Reading a Mixed Greasy and Acidic Patch, One Change at a Time

The target is a DOMON-like domain-containing protein from Sphingomonadaceae, and the site in question poses a two-sided chemical problem. Part of it is greasy: Val41, Leu46, Pro47, Val48, Met113 and Phe115 offer surfaces that want to be covered. Threaded among them are acids: Glu42, Glu43, Asp49, Asp114, Asp117 and Glu123. A binder has to bury the first group without leaving the second unanswered.

Target sequence: MRLNLQSHPVTPVTAIDKITVEWSMSETGTIWLRYHAEGNVEEVSLPVDLDQSRRMDGLWQNTCFELFLGEPGAERYCEFNFSPSGNWAAYIFDRYRDGMGQLPMSEAPEIYMDFSDTHMALEATLQLPDIWMANELDAGLSAVIETQDGAKSLWALAHPAARPDFHHRDGFTLKMEAAER

The binder is a 63-residue miniprotein. Its first strand runs beside the target strand containing Met113, and its helix lies over Val41 to Leu46 and Phe115.

Starting binder sequence: LRYVFNIKLKDDDDDDDDDDDDERRLRSFFDRKIKRRFPDNRFTIVIVIDPDGRYATVTVYIE

Modelled complex:
């Protein structure tokens, strides 16, 4: 199934018209995501970096795709950032924007891109740590799209607040199930 | 300096999956992007499509 992201109305209109996300979760806690953006990709600012994927902070300051996961009824959640540069981040929070730490990952997410004049895609595959292999997770999906003029549009499954806020738990509208046990 | 992009190609969209078409598309895109980013530099774009046609690596060498 393909989900639509919505741009937040207070962020500028940018070169991208539509963002969709496909997802799956395996019975072993492997999450697969494909973010697909349609529009004038020439005007999207793409981060570039070294020839090696690394865990990095601050990826959201440029074009970036994101996953948030929380257990139902718990304040704790995690955030993943995936950059078109191949760099990534994973954080854990005790509660809304508080108690932030690095989420241990057994291996880096695999990140692949594709590009054309009118479409761009980022595909991420990651293994959830054992502590997050609950039967059901609430998920938020989001994107930061920066254009060459420096403008940013903020996209998410839902925008529960008047200002953009990807951490707002009411925006975690996707129900992801671990497929077994 | 060099930059590497790991590409996953859509292998069963309703097109031919012609490797030459994918290479031309990626080369055209990166040529314009790199020229805009580094307008005064010479650069070389190397595209390698895997034998199964599902993955590619784009390497950009900036002089």
């Amino acid at each position: 199934m393909r989900l639509n992201l919505q741009s937040h109305p207070v962020t500028p209109v940018t070169a991208i018209d539509k963002i969709t996300v496909e997802w799956s979760m395996s019975e072993t806690g492997t999450i697969w995501l494909r973010y697909h953006a349609e529009g004038n990709v020439e005007e999207v600012s793409l981060p570039v970096d070294l020839d090696q994927s690394r865990r990095m902070d601050g990826l959201w300051q440029n074009t970036c795709f994101e996953l948030f996961l929380g257990e139902p009824g718990a304040e704790r959640y995690c955030e993943f950032n995936f950059s078109p540069s191949g760099n990534w981040a994973a954080y854990i929070f005790d509660r809304y924007r508080d108690g932030m730490g690095q989420l241990p990952m057994s291996e880096a997410p695999e990140i692949y891109m594709d590009f054309s004049d009118t479409h761009m895609a980022l595909e991420a595959t990651l293994q959830l740590p054992d502590i997050w292999m609950a039967n059901e997770l609430d998920a938020g999906l989001s994107a930061v799209i920066e254009t060459q003029d420096g403008a940013k549009s903020l996209w998410a499954l839902a925008h529960p607040a008047a200002r953009p806020d990807f951490h707002h738990r009411d925006g975690f509208t996707l129900k992801m199930e671990a497929a077994e046990r | 300096l060099r930059y590497v992009f790991n590409i996953k190609l859509k292998d069963d969209d309703d097109d031919d999956d012609d490797d030459d078409d994918d290479e031309r598309r990626l080369r055209s895109f990166f040529d314009r992007k790199i020229k805009r980013r580094f307008p005064d530099n010479r650069f070389t774009i190397v595209i390698v499509i895997d034998p199964d046609g599902r993955y590619a690596t784009v390497t950009v060498y900036i002089e």

Every structure here, and every verdict on a change, is inferred from a structure prediction model's view of the interface; nothing was measured. In each round, changes are made to the parent sequence, the best design so far, and are kept only if the prediction improves.

1. Q: On the binder's helix, Phe29 covers the target's Val41, Leu46 and Phe115, while Arg32 forms salt bridges with Glu42 and Asp117. Up, down, or flat: predicted binding after Phe29 to Gln and Arg32 to Phe together?

A: Down, by a large predicted margin, so the parent sequence stays. The model no longer places either new residue reliably, so there are no new contacts to read. A likely reason is that the pair swaps polarity the wrong way round, with a polar side chain facing grease and a greasy one facing acids. The two effects can't be separated.

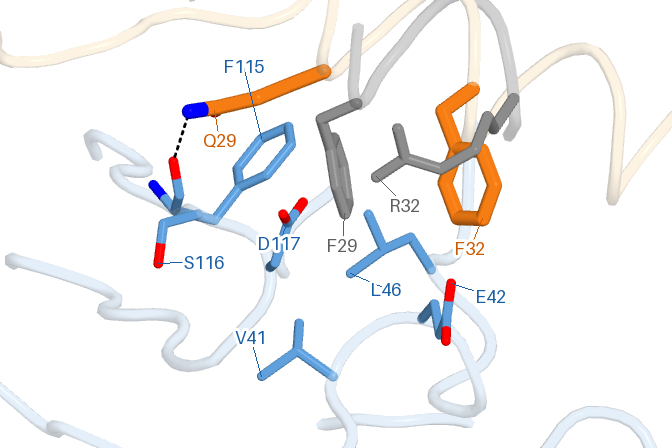
Phe29 to Gln and Arg32 to Phe on the binder, near target residues Val41, Glu42, Leu46, Phe115, Ser116 and Asp117, with old side chains gray, new ones orange and the target blue. In every panel, a dashed line is a polar contact in that particular model; the description keeps to bonds found in a majority of the models.

2. Q: Phe29 is again in play, with the same three greasy target neighbors. Leu26, a little earlier on the helix, only grazes the target's Asp114 and Phe115. Describe the predicted binding consequence of the Leu26 to Lys, Phe29 to Met variant.

A: Decline, and a large one in the model. The parent sequence is unchanged. Neither new side chain settles into a dependable position. Met is greasy but not aromatic, so losing the flat ring may hurt, though Lys26 could equally be to blame.

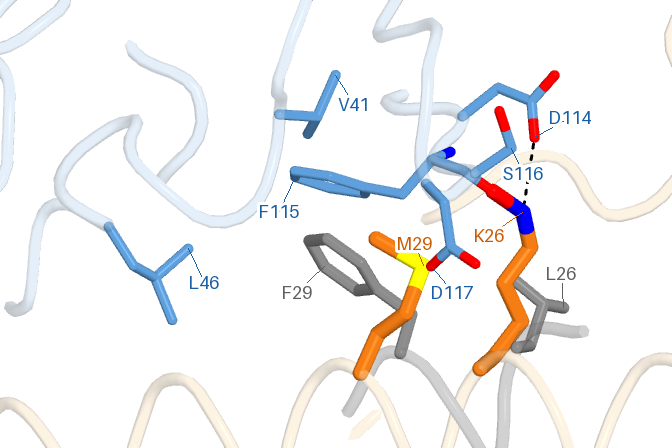
Leu26 to Lys and Phe29 to Met on the binder, near target residues Val41, Leu46, Asp114, Phe115, Ser116 and Asp117.

3. Q: Tyr55, on the binder's third strand, rests against the target's Tyr112. Predict the consequence of Tyr55 to Lys for target engagement.

A: Probably no change in engagement, so the parent sequence keeps its Tyr. Lys55 still lies against Tyr112 and adds a hydrogen bond to it. The likely reading is that a long side chain can hold this contact with or without a ring.

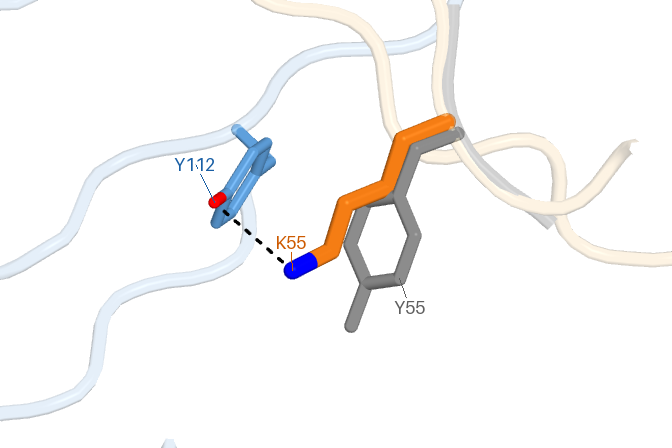
Tyr55 to Lys on the binder, beside the target's Tyr112.

4. Q: Val4, on the first strand, has no lasting contact with the target. Arg36, on the helix, forms a salt bridge with Glu43 and lies against Gln148. Up, down, or flat: predicted binding after Val4 to Ala and Arg36 to Lys together?

A: Up, by a large predicted margin, and both changes carry forward into a new parent sequence. Ala4 now touches Asp49, and Lys36 keeps the salt bridge with Glu43 but leaves Gln148. Nearby, Leu1 reaches Val48, Tyr3 reaches Pro47 and Phe5 reaches Leu46, while Tyr3 gives up Asp49, Phe5 gives up Val48 and Arg25 gives up Ser116. The smaller Ala may let the strand resettle, but nothing here shows which change deserves the credit.

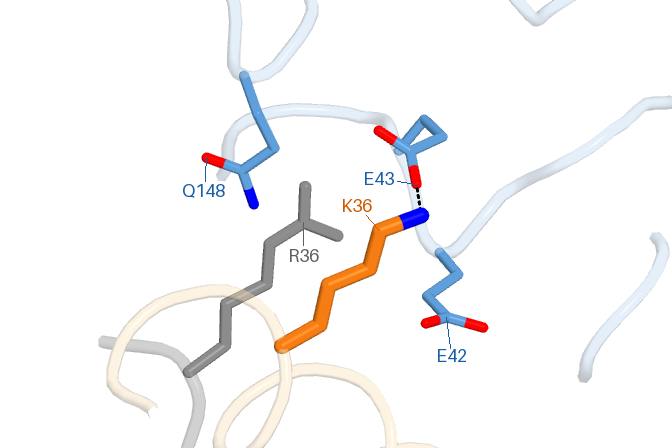
Arg36 to Lys on the binder, near target residues Glu42, Glu43 and Gln148.

5. Q: Leu1, at the start of the first strand, now sits against the target's Val48. Describe the predicted binding consequence of the Leu1 to Phe variant.

A: Decline, a plain one by prediction, and Leu1 stays in the parent sequence. Phe1 loses Val48 and makes only glancing contact with Leu50. Tyr3 also lets go of Pro47, and Arg37 loses a hydrogen bond to Gln148. The bulkier ring probably fits poorly at this edge.

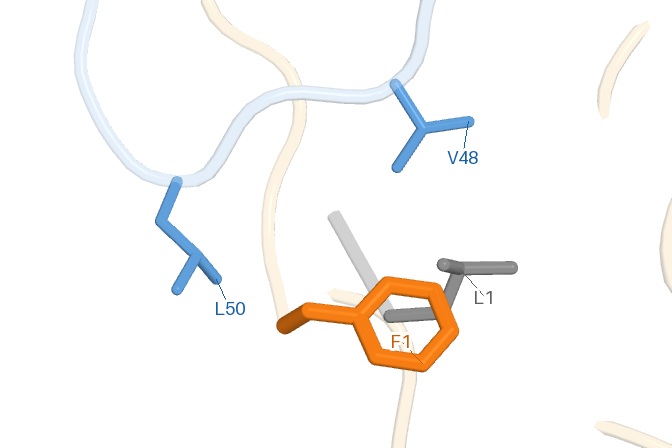
Leu1 to Phe on the binder, near the target's Val48 and Leu50.

6. Q: Tyr3 covers the target's Pro47 and Val48, and Leu26 still only grazes Asp114 and Phe115. Predict the consequence of Tyr3 to Leu and Leu26 to Asp, made together, for target engagement.

A: Probably much weaker engagement, so neither change is kept. The model can't place either new residue with any certainty. Asp26 would put a negative charge near the target's Asp114, a plausible source of repulsion, but the loss of Tyr3's ring could matter just as much.

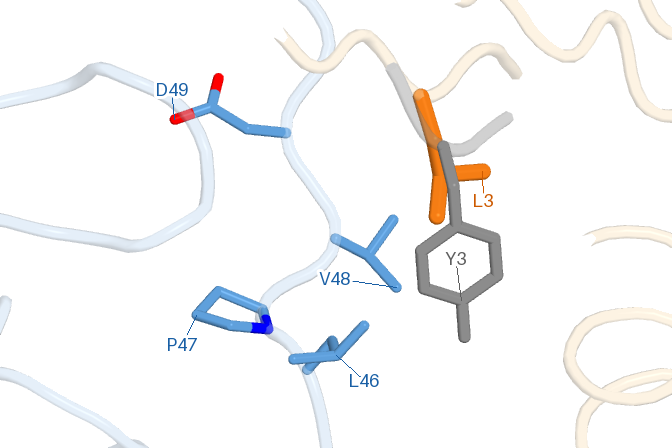
Tyr3 to Leu on the binder, near target residues Leu46, Pro47, Val48 and Asp49.

7. Q: Phe5, on the first strand, touches three greasy target residues: Leu46, Pro84 and Phe115. Up, down, or flat: predicted binding after Phe5 to Ile?

A: Down, by a large predicted margin, and Phe5 remains in the parent sequence. Ile5 meets Met113 instead and loses all three old partners. Phe29 picks up Leu46, but Leu1 and Tyr3 lose Val48 and Pro47, and Arg37 loses its hydrogen bond to Gln148. With a single change to consider, the likely cause is size: Ile is greasy too, but too small to span the same pocket.

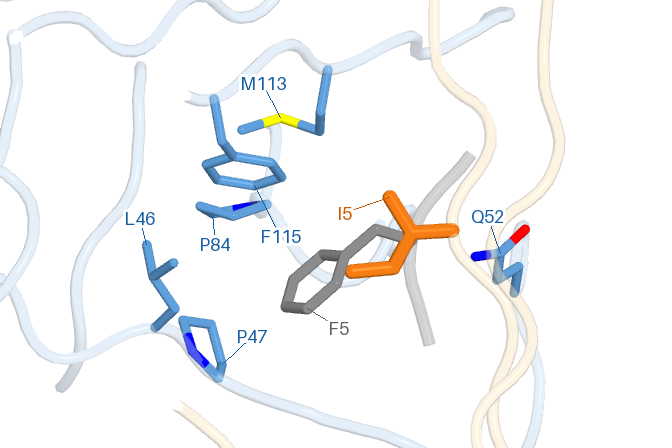
Phe5 to Ile on the binder, near target residues Leu46, Pro47, Gln52, Pro84, Met113 and Phe115.

8. Q: Lys33, on the helix, hydrogen-bonds through its side chain to the target's backbone at Glu42 and Val44, and rests on Leu46. Describe the predicted binding consequence of the Lys33 to Tyr variant.

A: Improvement, a plain one in the model, and Tyr33 joins the parent sequence. It lies over Glu42 and Leu46 and hydrogen-bonds to the backbone of Val44 and Leu46. Lys36 gains a salt bridge with Glu42, while Ile7 loses touch with Asp114. An aromatic ring probably covers Leu46 better than a charged chain does.

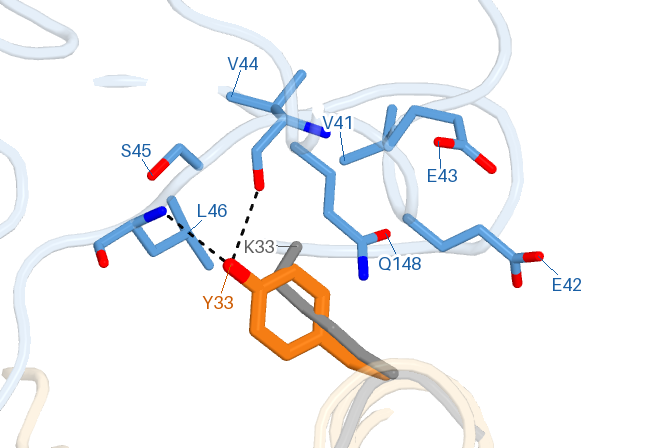
Lys33 to Tyr on the binder, near target residues Val41, Glu42, Glu43, Val44, Ser45, Leu46 and Gln148.

9. Q: Ile7, on the first strand, sits against the target's Met113 and Phe115. Predict the consequence of Ile7 to Lys for target engagement.

A: Probably much weaker engagement, and the parent sequence holds on to Ile7. The model gives no trustworthy position for Lys7. The nearby Asp114 might seem to invite a positive charge, but burying that charge between two greasy residues is likely to be costly.

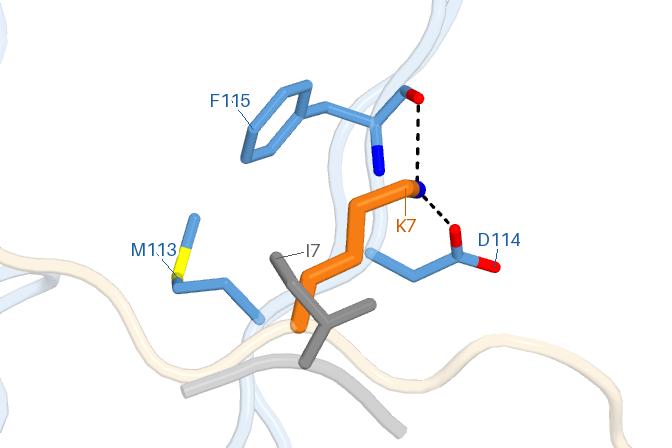
Ile7 to Lys on the binder, near target residues Met113, Asp114 and Phe115.

10. Q: Leu9, in a loop, has no lasting contact with the target. Phe29 now touches Val41, Glu42, Phe115 and Ser116. Up, down, or flat: predicted binding after Leu9 to Met and Phe29 to Tyr together?

A: Flat, by prediction, so the parent sequence stands. Tyr29 keeps Val41, Glu42 and Phe115, drops Ser116 and adds a hydrogen bond to the backbone of Val41. Met9 does no more than brush Asp114. Tyr probably passes because it keeps the aromatic ring, although the paired change leaves some doubt.

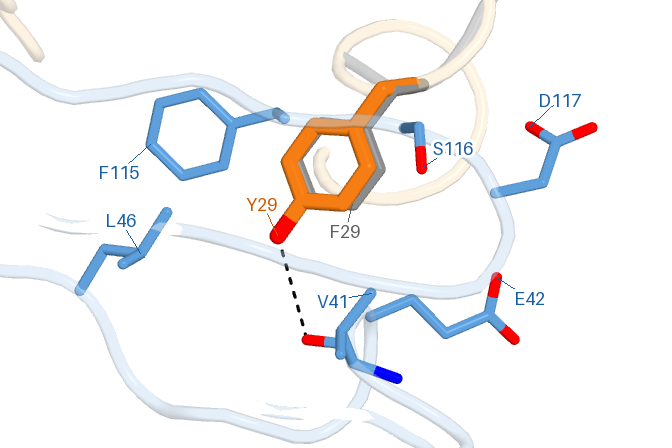
Phe29 to Tyr on the binder, near target residues Val41, Glu42, Leu46, Phe115, Ser116 and Asp117.

11. Q: Arg2, on the first strand, meets the target's Asp49 through backbone hydrogen bonds. Arg25, on the helix, forms a salt bridge with Asp114, hydrogen-bonds to the backbone of Phe115 and touches Ser116. Describe the predicted binding consequence of the Arg2 to Tyr, Arg25 to Ile variant.

A: Decline, a plain one as modelled, and both Arg residues stay. Tyr2 keeps the backbone bonds and adds contacts with Asp49 and the backbone of Leu50. Ile25 keeps only Ser116. The lost charge pairing with Asp114 is the likelier culprit, but the two changes were never separated.

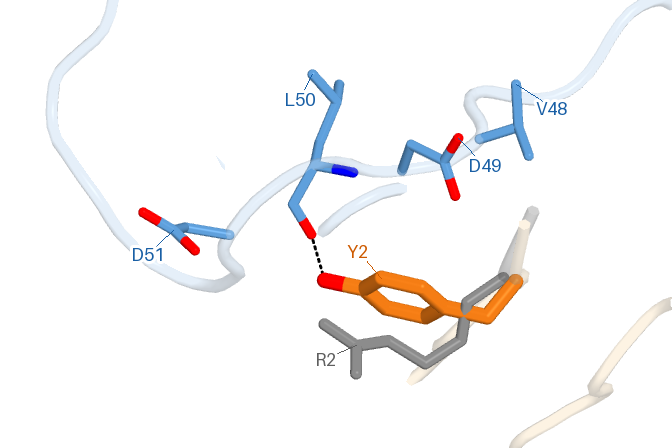
Arg2 to Tyr on the binder, near target residues Val48, Asp49, Leu50 and Asp51.

12. Q: Leu9 still has no lasting target contact. Tyr33 covers Glu42 and Leu46 and hydrogen-bonds to the backbone of Val44 and Leu46. Predict the consequence of Leu9 to Asp and Tyr33 to Trp, made together, for target engagement.

A: Probably much weaker engagement, so the parent sequence is unchanged. Trp33 keeps Glu42, Leu46 and the bond to Val44's backbone, but loses the one to Leu46's. Lys36 drops its salt bridge with Glu42, and Arg37 leaves Gln148. Asp9 still touches nothing steadily. These contacts don't fully explain so large a drop; Trp's extra bulk may disturb its neighbors.

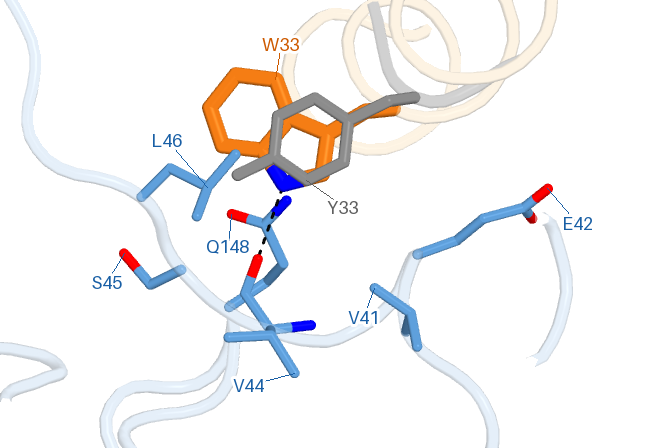
Tyr33 to Trp on the binder, near target residues Val41, Glu42, Val44, Ser45, Leu46 and Gln148.

13. Q: Arg2 holds Asp49 through its backbone, and Arg37, on the helix, lies against the target's Gln148. Up, down, or flat: predicted binding after Arg2 to Val and Arg37 to Tyr together?

A: Flat, in the model's estimate, and neither change is adopted. Val2 keeps the same backbone bonds. Tyr37 stays on Gln148 and adds a hydrogen bond to the backbone of Glu42, while Tyr33 gains one to Gln148. Position 2 probably tolerates the swap because its contacts don't rely on the side chain.

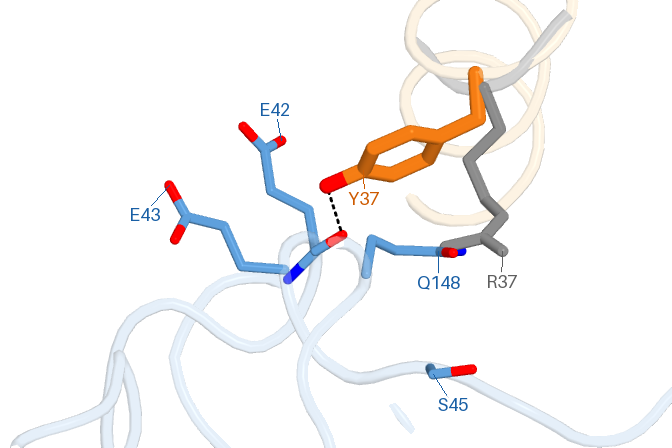
Arg37 to Tyr on the binder, near target residues Glu42, Glu43, Ser45 and Gln148.

14. Q: Arg37 and its contact with Gln148 come up again, this time alone. Describe the predicted binding consequence of the Arg37 to Thr variant.

A: None, or close to it, by prediction, so Arg37 stays. Thr37 still touches Gln148 and adds a hydrogen bond to it. Leu1 also reaches Asp49, and Lys36 reaches Glu42. A small polar side chain apparently suits a polar partner about as well as Arg does.

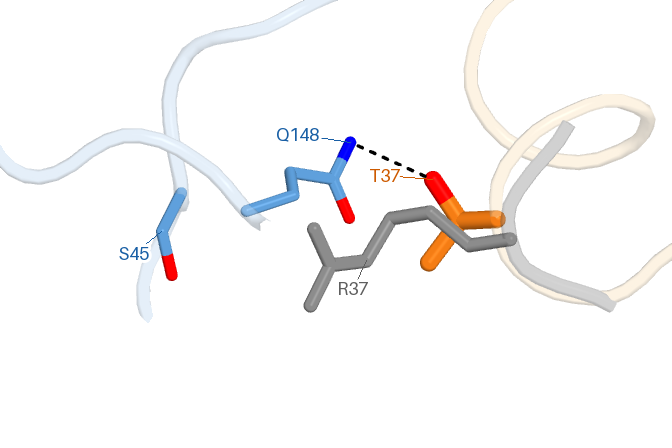
Arg37 to Thr on the binder, near the target's Ser45 and Gln148.

15. Q: Tyr33 covers Glu42 and Leu46 and hydrogen-bonds to the backbone of Val44 and Leu46. Predict the consequence of Tyr33 to Phe, which removes only the hydroxyl, for target engagement.

A: Probably no change in engagement, and the parent sequence keeps Tyr33. Phe33 still covers Glu42 and Leu46 but loses both hydrogen bonds. That suggests the ring matters more here than the hydroxyl.

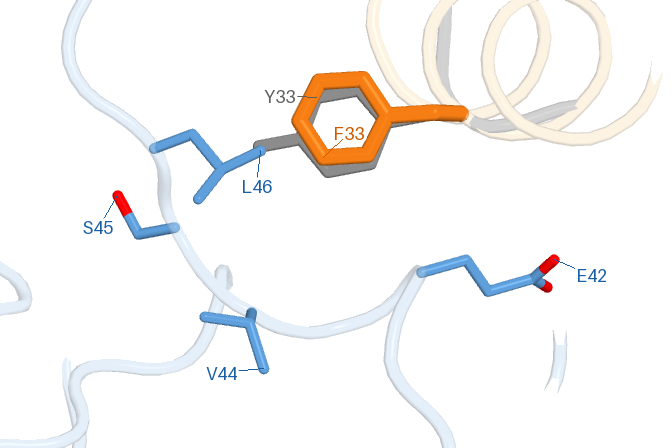
Tyr33 to Phe on the binder, near target residues Glu42, Val44, Ser45 and Leu46.

16. Q: Tyr33 has the same contacts as before, and two acids, Glu42 and Glu43, lie close by. Up, down, or flat: predicted binding after Tyr33 to Arg?

A: Down, by a large predicted margin, so Tyr33 stays. Arg33 hydrogen-bonds to the backbone of Glu42 and Val44 and rests on Leu46, the very contacts Lys33 once made. It forms no salt bridge with either acid. The missing aromatic ring is the likely reason.

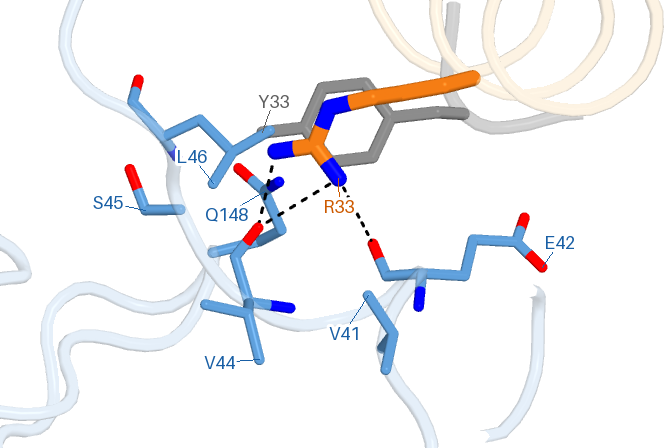
Tyr33 to Arg on the binder, near target residues Val41, Glu42, Val44, Ser45, Leu46 and Gln148.

17. Q: Arg37 rests against Gln148, as before. Describe the predicted binding consequence of the Arg37 to Ser variant.

A: None of note in the prediction, and the parent sequence stands. Ser37 swaps the broader contact for a hydrogen bond to Gln148. Tyr33 also reaches Gln148, Leu1 reaches Asp49 and Lys36 reaches Glu42. This position probably asks little of its side chain.

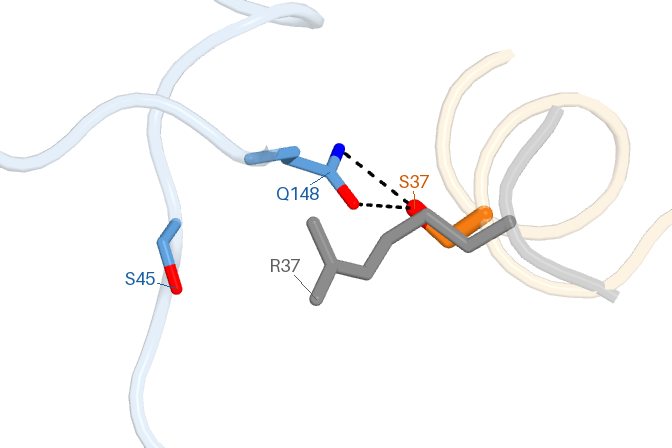
Arg37 to Ser on the binder, near the target's Ser45 and Gln148.

The best design overall is therefore the parent sequence reached in round 8. It differs from the start by Val4 to Ala, Lys33 to Tyr and Arg36 to Lys, and it is predicted to bind far better than the starting design.

Final binder sequence: LRYAFNIKLKDDDDDDDDDDDDERRLRSFFDRYIKKRFPDNRFTIVIVIDPDGRYATVTVYIE

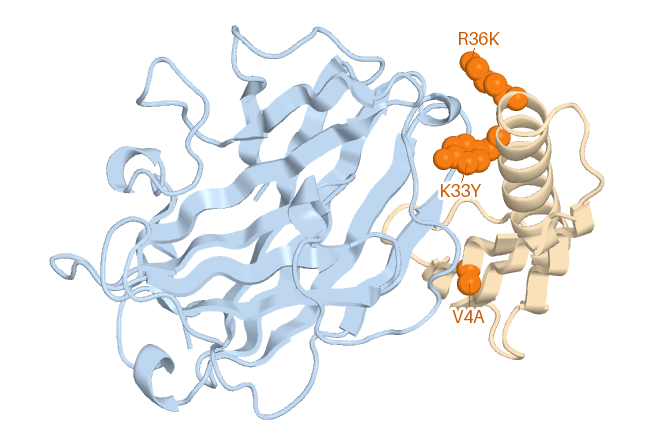
The whole final complex, with the target in pale blue, the binder in pale orange and the side chains that differ from the start as orange spheres.

What does this target want from a binder? The predictions favor large greasy side chains on the first strand. Phe5 is the clearest case, since even Ile falls short against Leu46, Pro84 and Phe115. Ile7 should stay greasy between Met113 and Phe115, and Leu1 suits its edge better than Phe. Tyr3 looks valuable against Pro47 and Val48, though it was only tested alongside another change.

On the helix, the predictions favor an aromatic residue at position 33, where Tyr and Phe do about equally well, and Lys and Arg do worse. Trp looks risky there, with the caveat that Asp9 came with it. Position 29 also seems to want a ring: Tyr holds up, while Gln and Met accompany large losses, all in paired tests.

The target's acids favor positive partners around the greasy core. Lys36 pairs with Glu42 and Glu43, Arg32 with Glu42 and Asp117, Arg25 with Asp114, and Lys8 with Glu123. Lys8 was never varied, and Arg25 and Arg32 only in pairs, so those lessons are tentative. Positions 37 and 55 tolerate change, and position 2 seems to as well, since it works through its backbone.

What to avoid is placing charge where the target is greasy. Acids nearby don't make every position a good home for Lys or Arg, as positions 7 and 33 both suggest.